How does a binder grip a surface where a few greasy side chains lie among polar groups that water already satisfies? That is the problem at this site on an AMP-binding enzyme from Bacillus, where a helix, a strand and nearby loops meet. Every structure and outcome below is computed, and none comes from a binding experiment.

Target sequence: QIKIRGYRVELGEVSNQLLEHKNVQQAVVIDQVDSNGKKFLCAYIVVDDEKVMGSIREYLAQKLPEYMIPQYFVKLEKLPLTPNGKIDRKVLPEPKLIEDDKSLN

The binder is a nanobody, numbered sequentially rather than by an antibody scheme, and it starts as: DVQLVESGGGLVQAGGSLGLSCAASGTISSIYAMGWYRQAPGKQREMVATSYSDGSTNYADSAKGRFTISRDNAKNTVYLQMNSLKPEDTAVYYCNYIVSGYDSISAKYWGQGTQVTVSS

The two are predicted to dock like this:
């Protein structure tokens, strides 16, 4: 459990809600800190249909309050795990912002 | 690794009843949801009933009042009692678990499916 803008957030609740989407097969949500020291969420998801990436934010917005919605969604072919079965954060890609075309946000 | 096995399917006449079960084996850390889905020929797989770890349940409109989901957490087993069956209930029924592991990783697991056929 972490705090985002004063709200307590269970990262597992966000990842479990992602799994309720029929095309999401695995998910993990990671808290990160921006250059101003503010925490934000990034979701790393494994999907069986790449088109999900264009709608997943809206899907979650119908299920969760805004402060629980990840700022970034990153598609992976598989979640990178350490030998102990934990997320290998060293090899997670940095969140990629949508290019300067704001129609994609 | 988690494996799911459904049982209890078969042929039944309209108005009849069937009970399905699904047992999970393997290492299971935390189960967020246990549920039943079905897929009729030529149709997409649809949710029938889901039991959540907080004790809440969700039923598809087509199942409400006729189907009951229950669970035995000690056996990692979910059940679906289906009453007042209709030919429209004919489908392959799949169990589905959503499991939360280390680092709040969530993953789905599906069973192989069990055929339910309701004759008129």
């Amino acid at each position: 459990q972490i705090k985002i803008r004063g709200y307590r957030v269970e990262l597992g609740e966000v990842s479990n809600q992602l799994l309720e989407h029929k095309n999401v097969q695995q998910a993990v949500v990671i808290d990160q800190v921006d250059s101003n020291g503010k925490k934000f969420l990034c979701a790393y998801i494994v999907v069986d249909d790449e088109k999900v990436m264009g709608s997943i934010r809206e899907y979650l917005a119908q299920k969760l309050p805004e402060y629980m919605i990840p700022q970034y969604f990153v598609k992976l072919e598989k979640l990178p795990l350490t030998p102990n079965g934990k997320i290998d954060r060293k090899v997670l890609p940095e969140p990629k912002l949508i290019e300067d075309d704001k129609s994609l946000n | 690794d988690v494996q799911l096995v459904e049982s209890g399917g078969g042929l039944v006449q309209a108005g009849g009843s069937l009970g399905l079960s699904c047992a999970a084996s393997g290492t299971i850390s935390s189960i967020y949801a246990m549920g039943w889905y079905r897929q009729a020929p030529g149709k997409q797989r649809e949710m029938v009933a889901t039991s959540y770890s907080d004790g809440s349940t969700n039923y598809a409109d087509s199942a409400k009042g006729r189907f009951t989901i229950s669970r035995d957490n000690a056996k990692n087993t979910v059940y679906l009692q289906m009453n007042s069956l209709k030919p429209e209930d004919t489908a392959v029924y799949y169990c589905n678990y959503i499991v939360s592991g280390y680092d709040s990783i969530s993953a789905k697991y599906w069973g192989q499916g069990t055929q339910v056929t309701v004759s008129s």

The first variant is I98G. The binder's Ile98, in the CDR3 loop, rests against Leu19 and Glu20 of the target helix. The variant ranks far lower than the starting design, and the model cannot place it reliably. Glycine probably costs both nonpolar contact and stiffness at the base of the loop.

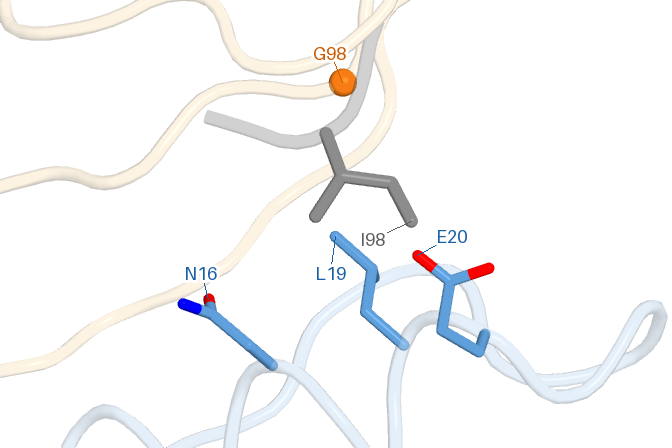
I98G near target Asn16, Leu19 and Glu20, with the old side chain gray, the new residue orange and the target blue. Throughout, dashed lines are the polar contacts of just the one model drawn; the discussion ignores those that don't recur across predictions.

K108R changes a CDR3 lysine that lies against target Leu19 and hydrogen-bonds to the backbone of Leu19, His21, Lys22 and Val24, while its own backbone pairs with Gln25. The mutation is computed to be favorable, making this the current lead. Arginine keeps these bonds except the one to Lys22 and adds packing against Lys22 and Gln25, though binder Ile105 leaves target Leu79. Its broad, charged tip plausibly suits the carbonyls exposed where the helix ends.

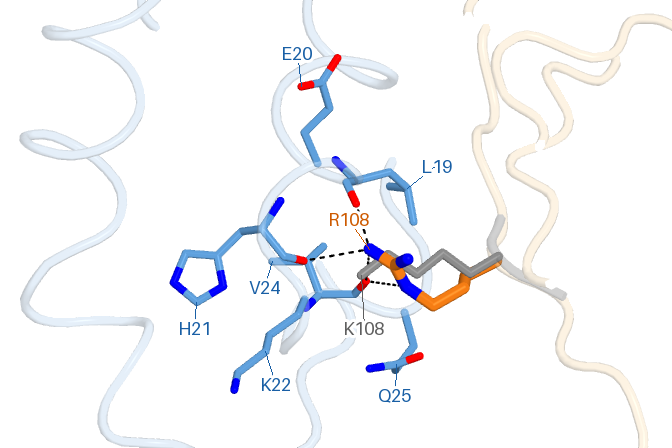
K108R beside target Leu19, His21, Lys22, Val24 and Gln25.

R108V puts valine in place of that arginine and its bonds around the helix end. The predicted effect is strongly negative. Valine still touches target Leu19 and pairs with Gln25, but its side chain cannot donate hydrogen bonds, which suggests that packing alone is insufficient here.

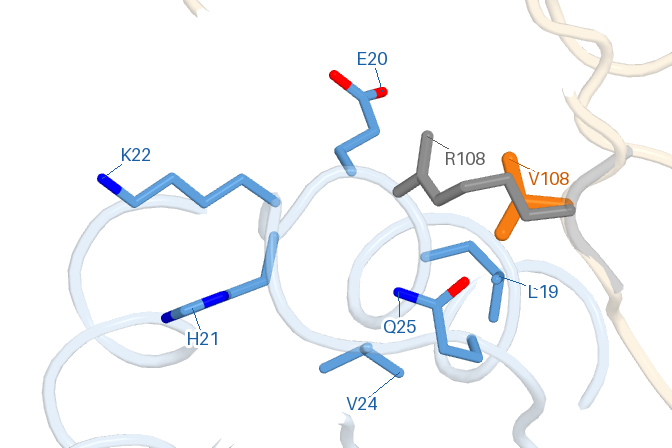
R108V beside target Leu19, His21, Lys22, Val24 and Gln25.

S106N/R108K returns lysine to the helix end and alters binder Ser106, which contacts target Ser15 and Leu19, hydrogen-bonds to Asn16 and pairs backbones with Ala27. By the model, this variant is much less likely to bind. No dependable pose emerges. Since it differs from the starting design only at 106, asparagine may be crowding a tight space.

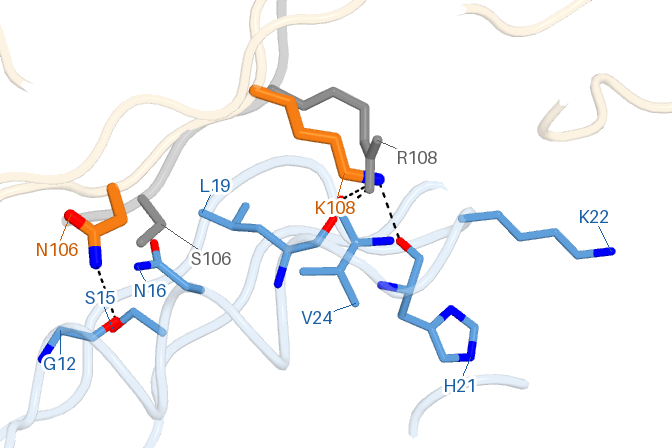
S106N/R108K with target Ser15, Asn16, Leu19, His21, Lys22 and Val24.

With R108I, isoleucine replaces the arginine bonded to the backbone of target Leu19, His21 and Val24. It ranks far below the current lead, and its placement is uncertain. A hydrocarbon larger than valine apparently still cannot stand in for hydrogen-bond donors.

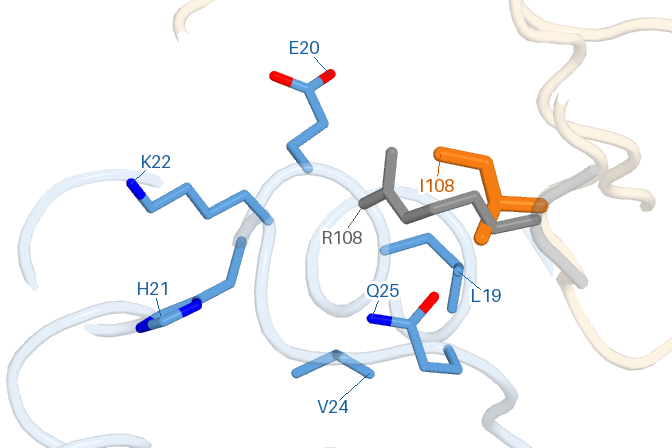
R108I laid onto the earlier design's pose, with target Leu19, His21, Lys22, Val24 and Gln25.

D103F moves to binder Asp103, which sits against target Lys86 and Ile87 and hydrogen-bonds to the Ile87 backbone. The mutation is expected to hurt. Phenylalanine lies against Gly85 and Lys86 and loses Ile87, probably because a ring cannot accept the backbone hydrogen bond as a carboxylate does.

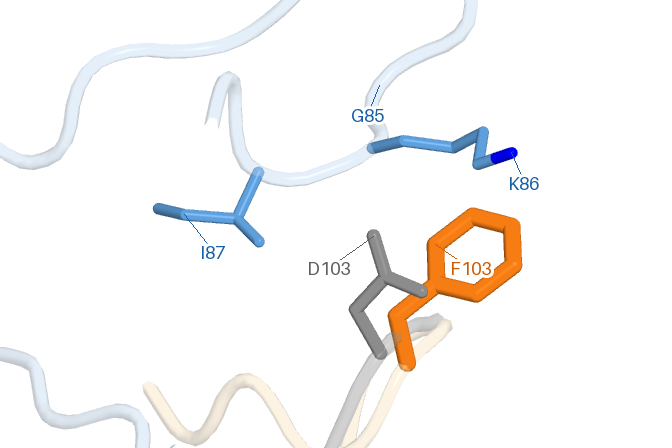
D103F with target Gly85, Lys86 and Ile87.

S104V/S106M replaces two binder serines. Ser104 touches target Leu11 and hydrogen-bonds with Gly12 and Ser15, while Ser106 meets Ser15, Asn16, Leu19 and Ala27. Together they are computed to be highly unfavorable. Val104 touches only Gly12. Met106 keeps its neighbors and the Ala27 pairing, but neither it nor binder Ser100 hydrogen-bonds to Asn16. Added bulk may displace the loop, though the two effects cannot be separated.

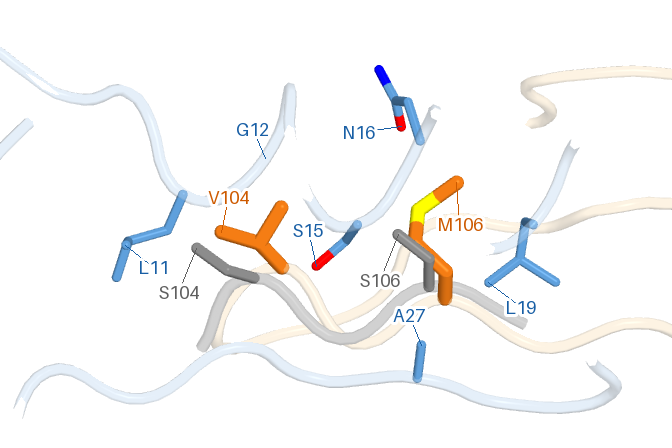
S104V/S106M with target Leu11, Gly12, Ser15, Asn16, Leu19 and Ala27.

D103W places tryptophan where the aspartate meets target Lys86 and Ile87. This variant ranks lower. Only the Lys86 contact survives, and binder Ser104 loses its bond to target Gly12. A bigger ring seems no substitute for the Ile87 hydrogen bond.

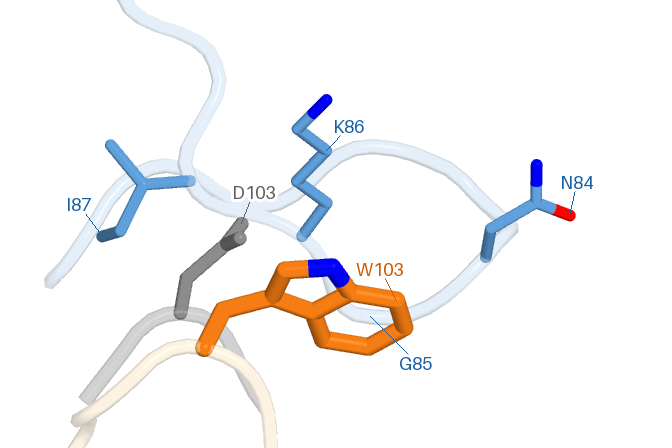
D103W with target Asn84, Gly85, Lys86 and Ile87.

D103I swaps the same aspartate, bonded to target Ile87, for a branched hydrocarbon. The predicted effect is negative. Isoleucine only grazes target Val28, and binder Ser104 shifts its bond from target Gly12 to Val29. All three replacements give up the Ile87 backbone bond, the likeliest shared cause.

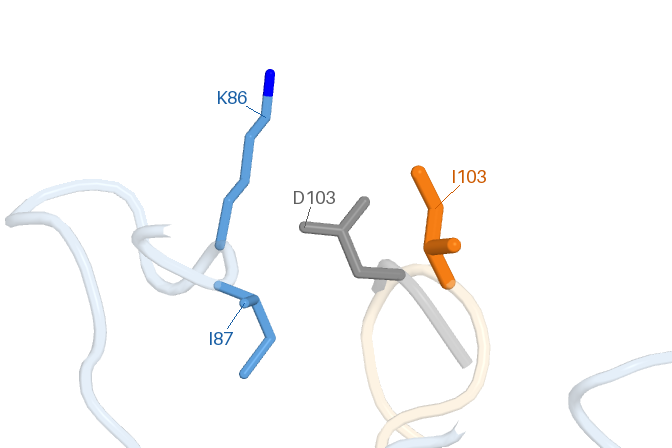
D103I with target Lys86 and Ile87.

Y52F/S106A removes two binder hydroxyls. Tyr52, in CDR2, leans on and hydrogen-bonds to target Glu20, and Ser106 hydrogen-bonds to Asn16. The variant ranks higher and becomes the current lead. Those bonds disappear, but Phe52 still meets Glu20, and Ala106 retains Ser15, Leu19 and the Ala27 pairing. Binder Ser104 switches from target Gly12 to Val29. A buried hydroxyl may not repay the cost of shedding water, although neither mutation can be credited alone.

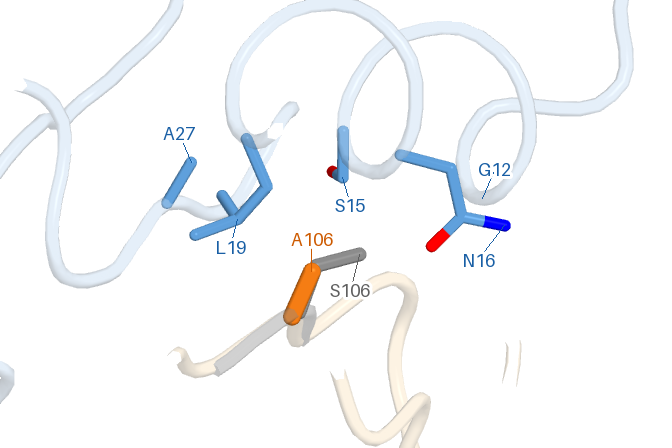
S106A with target Gly12, Ser15, Asn16, Leu19 and Ala27.

S104T adds a methyl group to binder Ser104, which now touches target Leu11, bonds to the Val29 backbone and uses its own backbone to bond to Ser15. The model finds binding less likely. Threonine keeps Leu11 and Ser15 and gains contact with Gly12, but loses the Val29 bond. Its branch may fit awkwardly beside the helix.

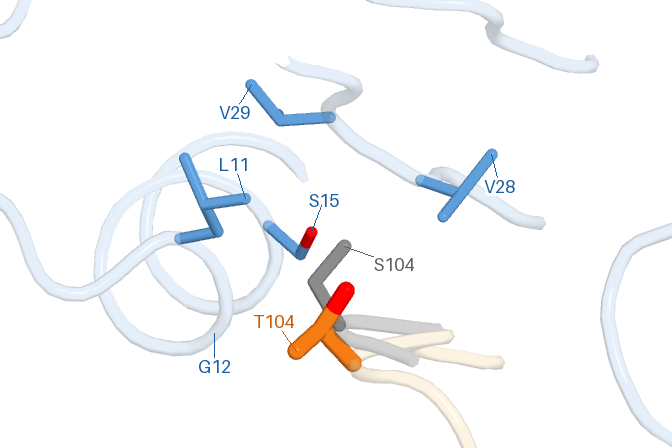
S104T with target Leu11, Gly12, Ser15, Val28 and Val29.

S104N puts asparagine in that serine's place among target Leu11, Ser15 and Val29. The ranking is essentially unchanged, and the current lead keeps serine. Asparagine makes the same contacts as threonine, so losing the Val29 bond cannot by itself explain threonine's result.

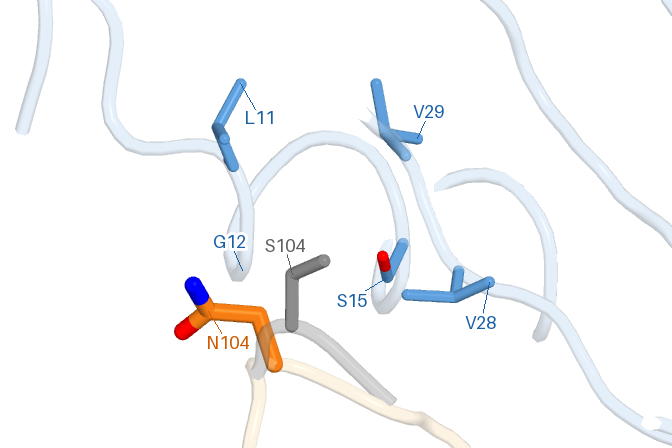
S104N with target Leu11, Gly12, Ser15, Val28 and Val29.

In R108Y, tyrosine replaces the arginine that bonds to the helix end and lies along target Lys22 and Gln25. The mutation is expected to hurt badly, and the model settles on no trustworthy arrangement. A rigid, neutral ring presumably cannot reach the spread of carbonyls available to arginine or lysine.

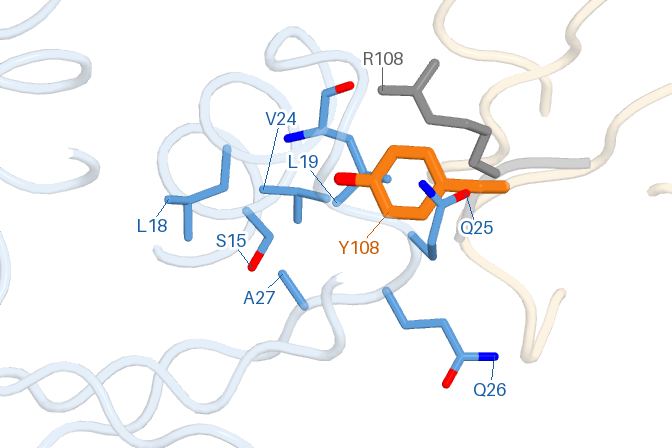
R108Y laid onto the earlier design's pose, with target Leu19, Val24, Gln25, Gln26 and Ala27.

F52N exchanges the binder ring resting on target Glu20 for a small amide. This variant ranks much lower. Asn52 makes no lasting contact with the target, suggesting that the reach and flat surface shared by tyrosine and phenylalanine matter here.

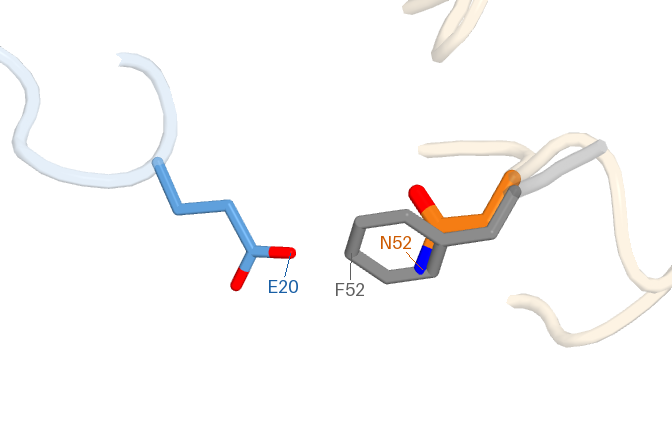
F52N with target Glu20.

A107I enlarges binder Ala107, which only brushes target Leu19, Gln25 and Gln26. The predicted effect is positive, and the mutation joins the current lead. Isoleucine settles against Gln26, while binder Ile105 gains contact with target Leu81. It probably fills spare room, and its branching may favor the extended backbone that pairs with the target strand.

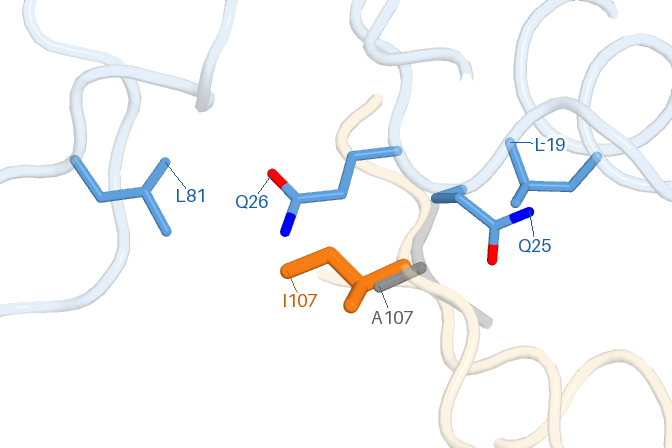
A107I with target Leu19, Gln25, Gln26 and Leu81.

S104D brings a negative charge to the serine position facing target Leu11, Ser15 and Val29. It is computed to be unfavorable. Aspartate keeps Leu11 and Ser15, adds Gly12 and drops Val29. Elsewhere, binder Tyr102 gains target Gly85 and binder Ile105 loses Leu81. Because similarly shaped asparagine is tolerated, partly burying a charge is a plausible cost.

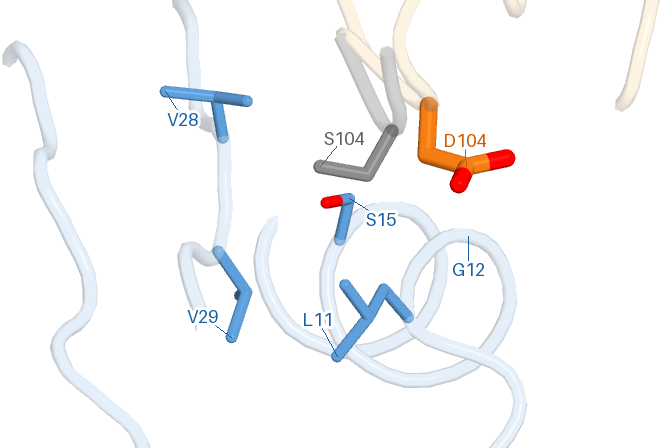
S104D with target Leu11, Gly12, Ser15, Val28 and Val29.

The best design overall carries Y52F/S106A/A107I/K108R. It ranks far higher than the start, and its interface is predicted with confidence.

Final sequence: DVQLVESGGGLVQAGGSLGLSCAASGTISSIYAMGWYRQAPGKQREMVATSFSDGSTNYADSAKGRFTISRDNAKNTVYLQMNSLKPEDTAVYYCNYIVSGYDSIAIRYWGQGTQVTVSS

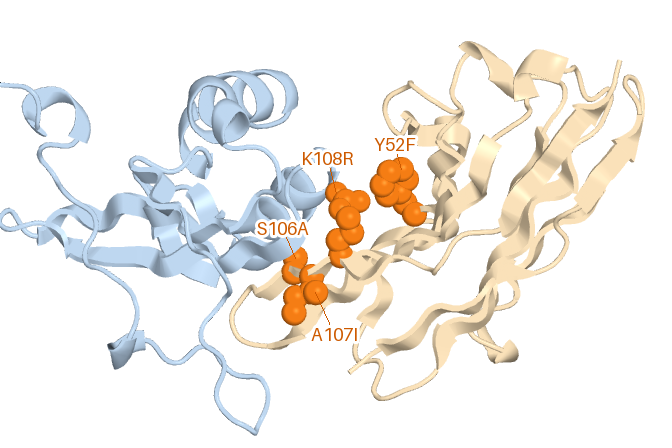
The final complex, with the target pale blue, the binder pale orange and the side chains that differ from the start as orange spheres.

The predictions favor a CDR3 whose backbone at 106 and 108 pairs with the target strand. Binder position 108 wants a long, positive hydrogen-bond donor for the helix end, preferably arginine, while valine, isoleucine and tyrosine fare very poorly. Position 106 seems best kept small, whereas 107 benefits from isoleucine. Aspartate suits 103, where it bonds to the backbone of target Ile87 as hydrophobic replacements cannot. At 104, serine or asparagine is preferred over threonine or aspartate. Against target Leu19 and Glu20, the model favors keeping the binder's Ile98 and an aromatic ring at 52, and avoiding small replacements that give up this packing.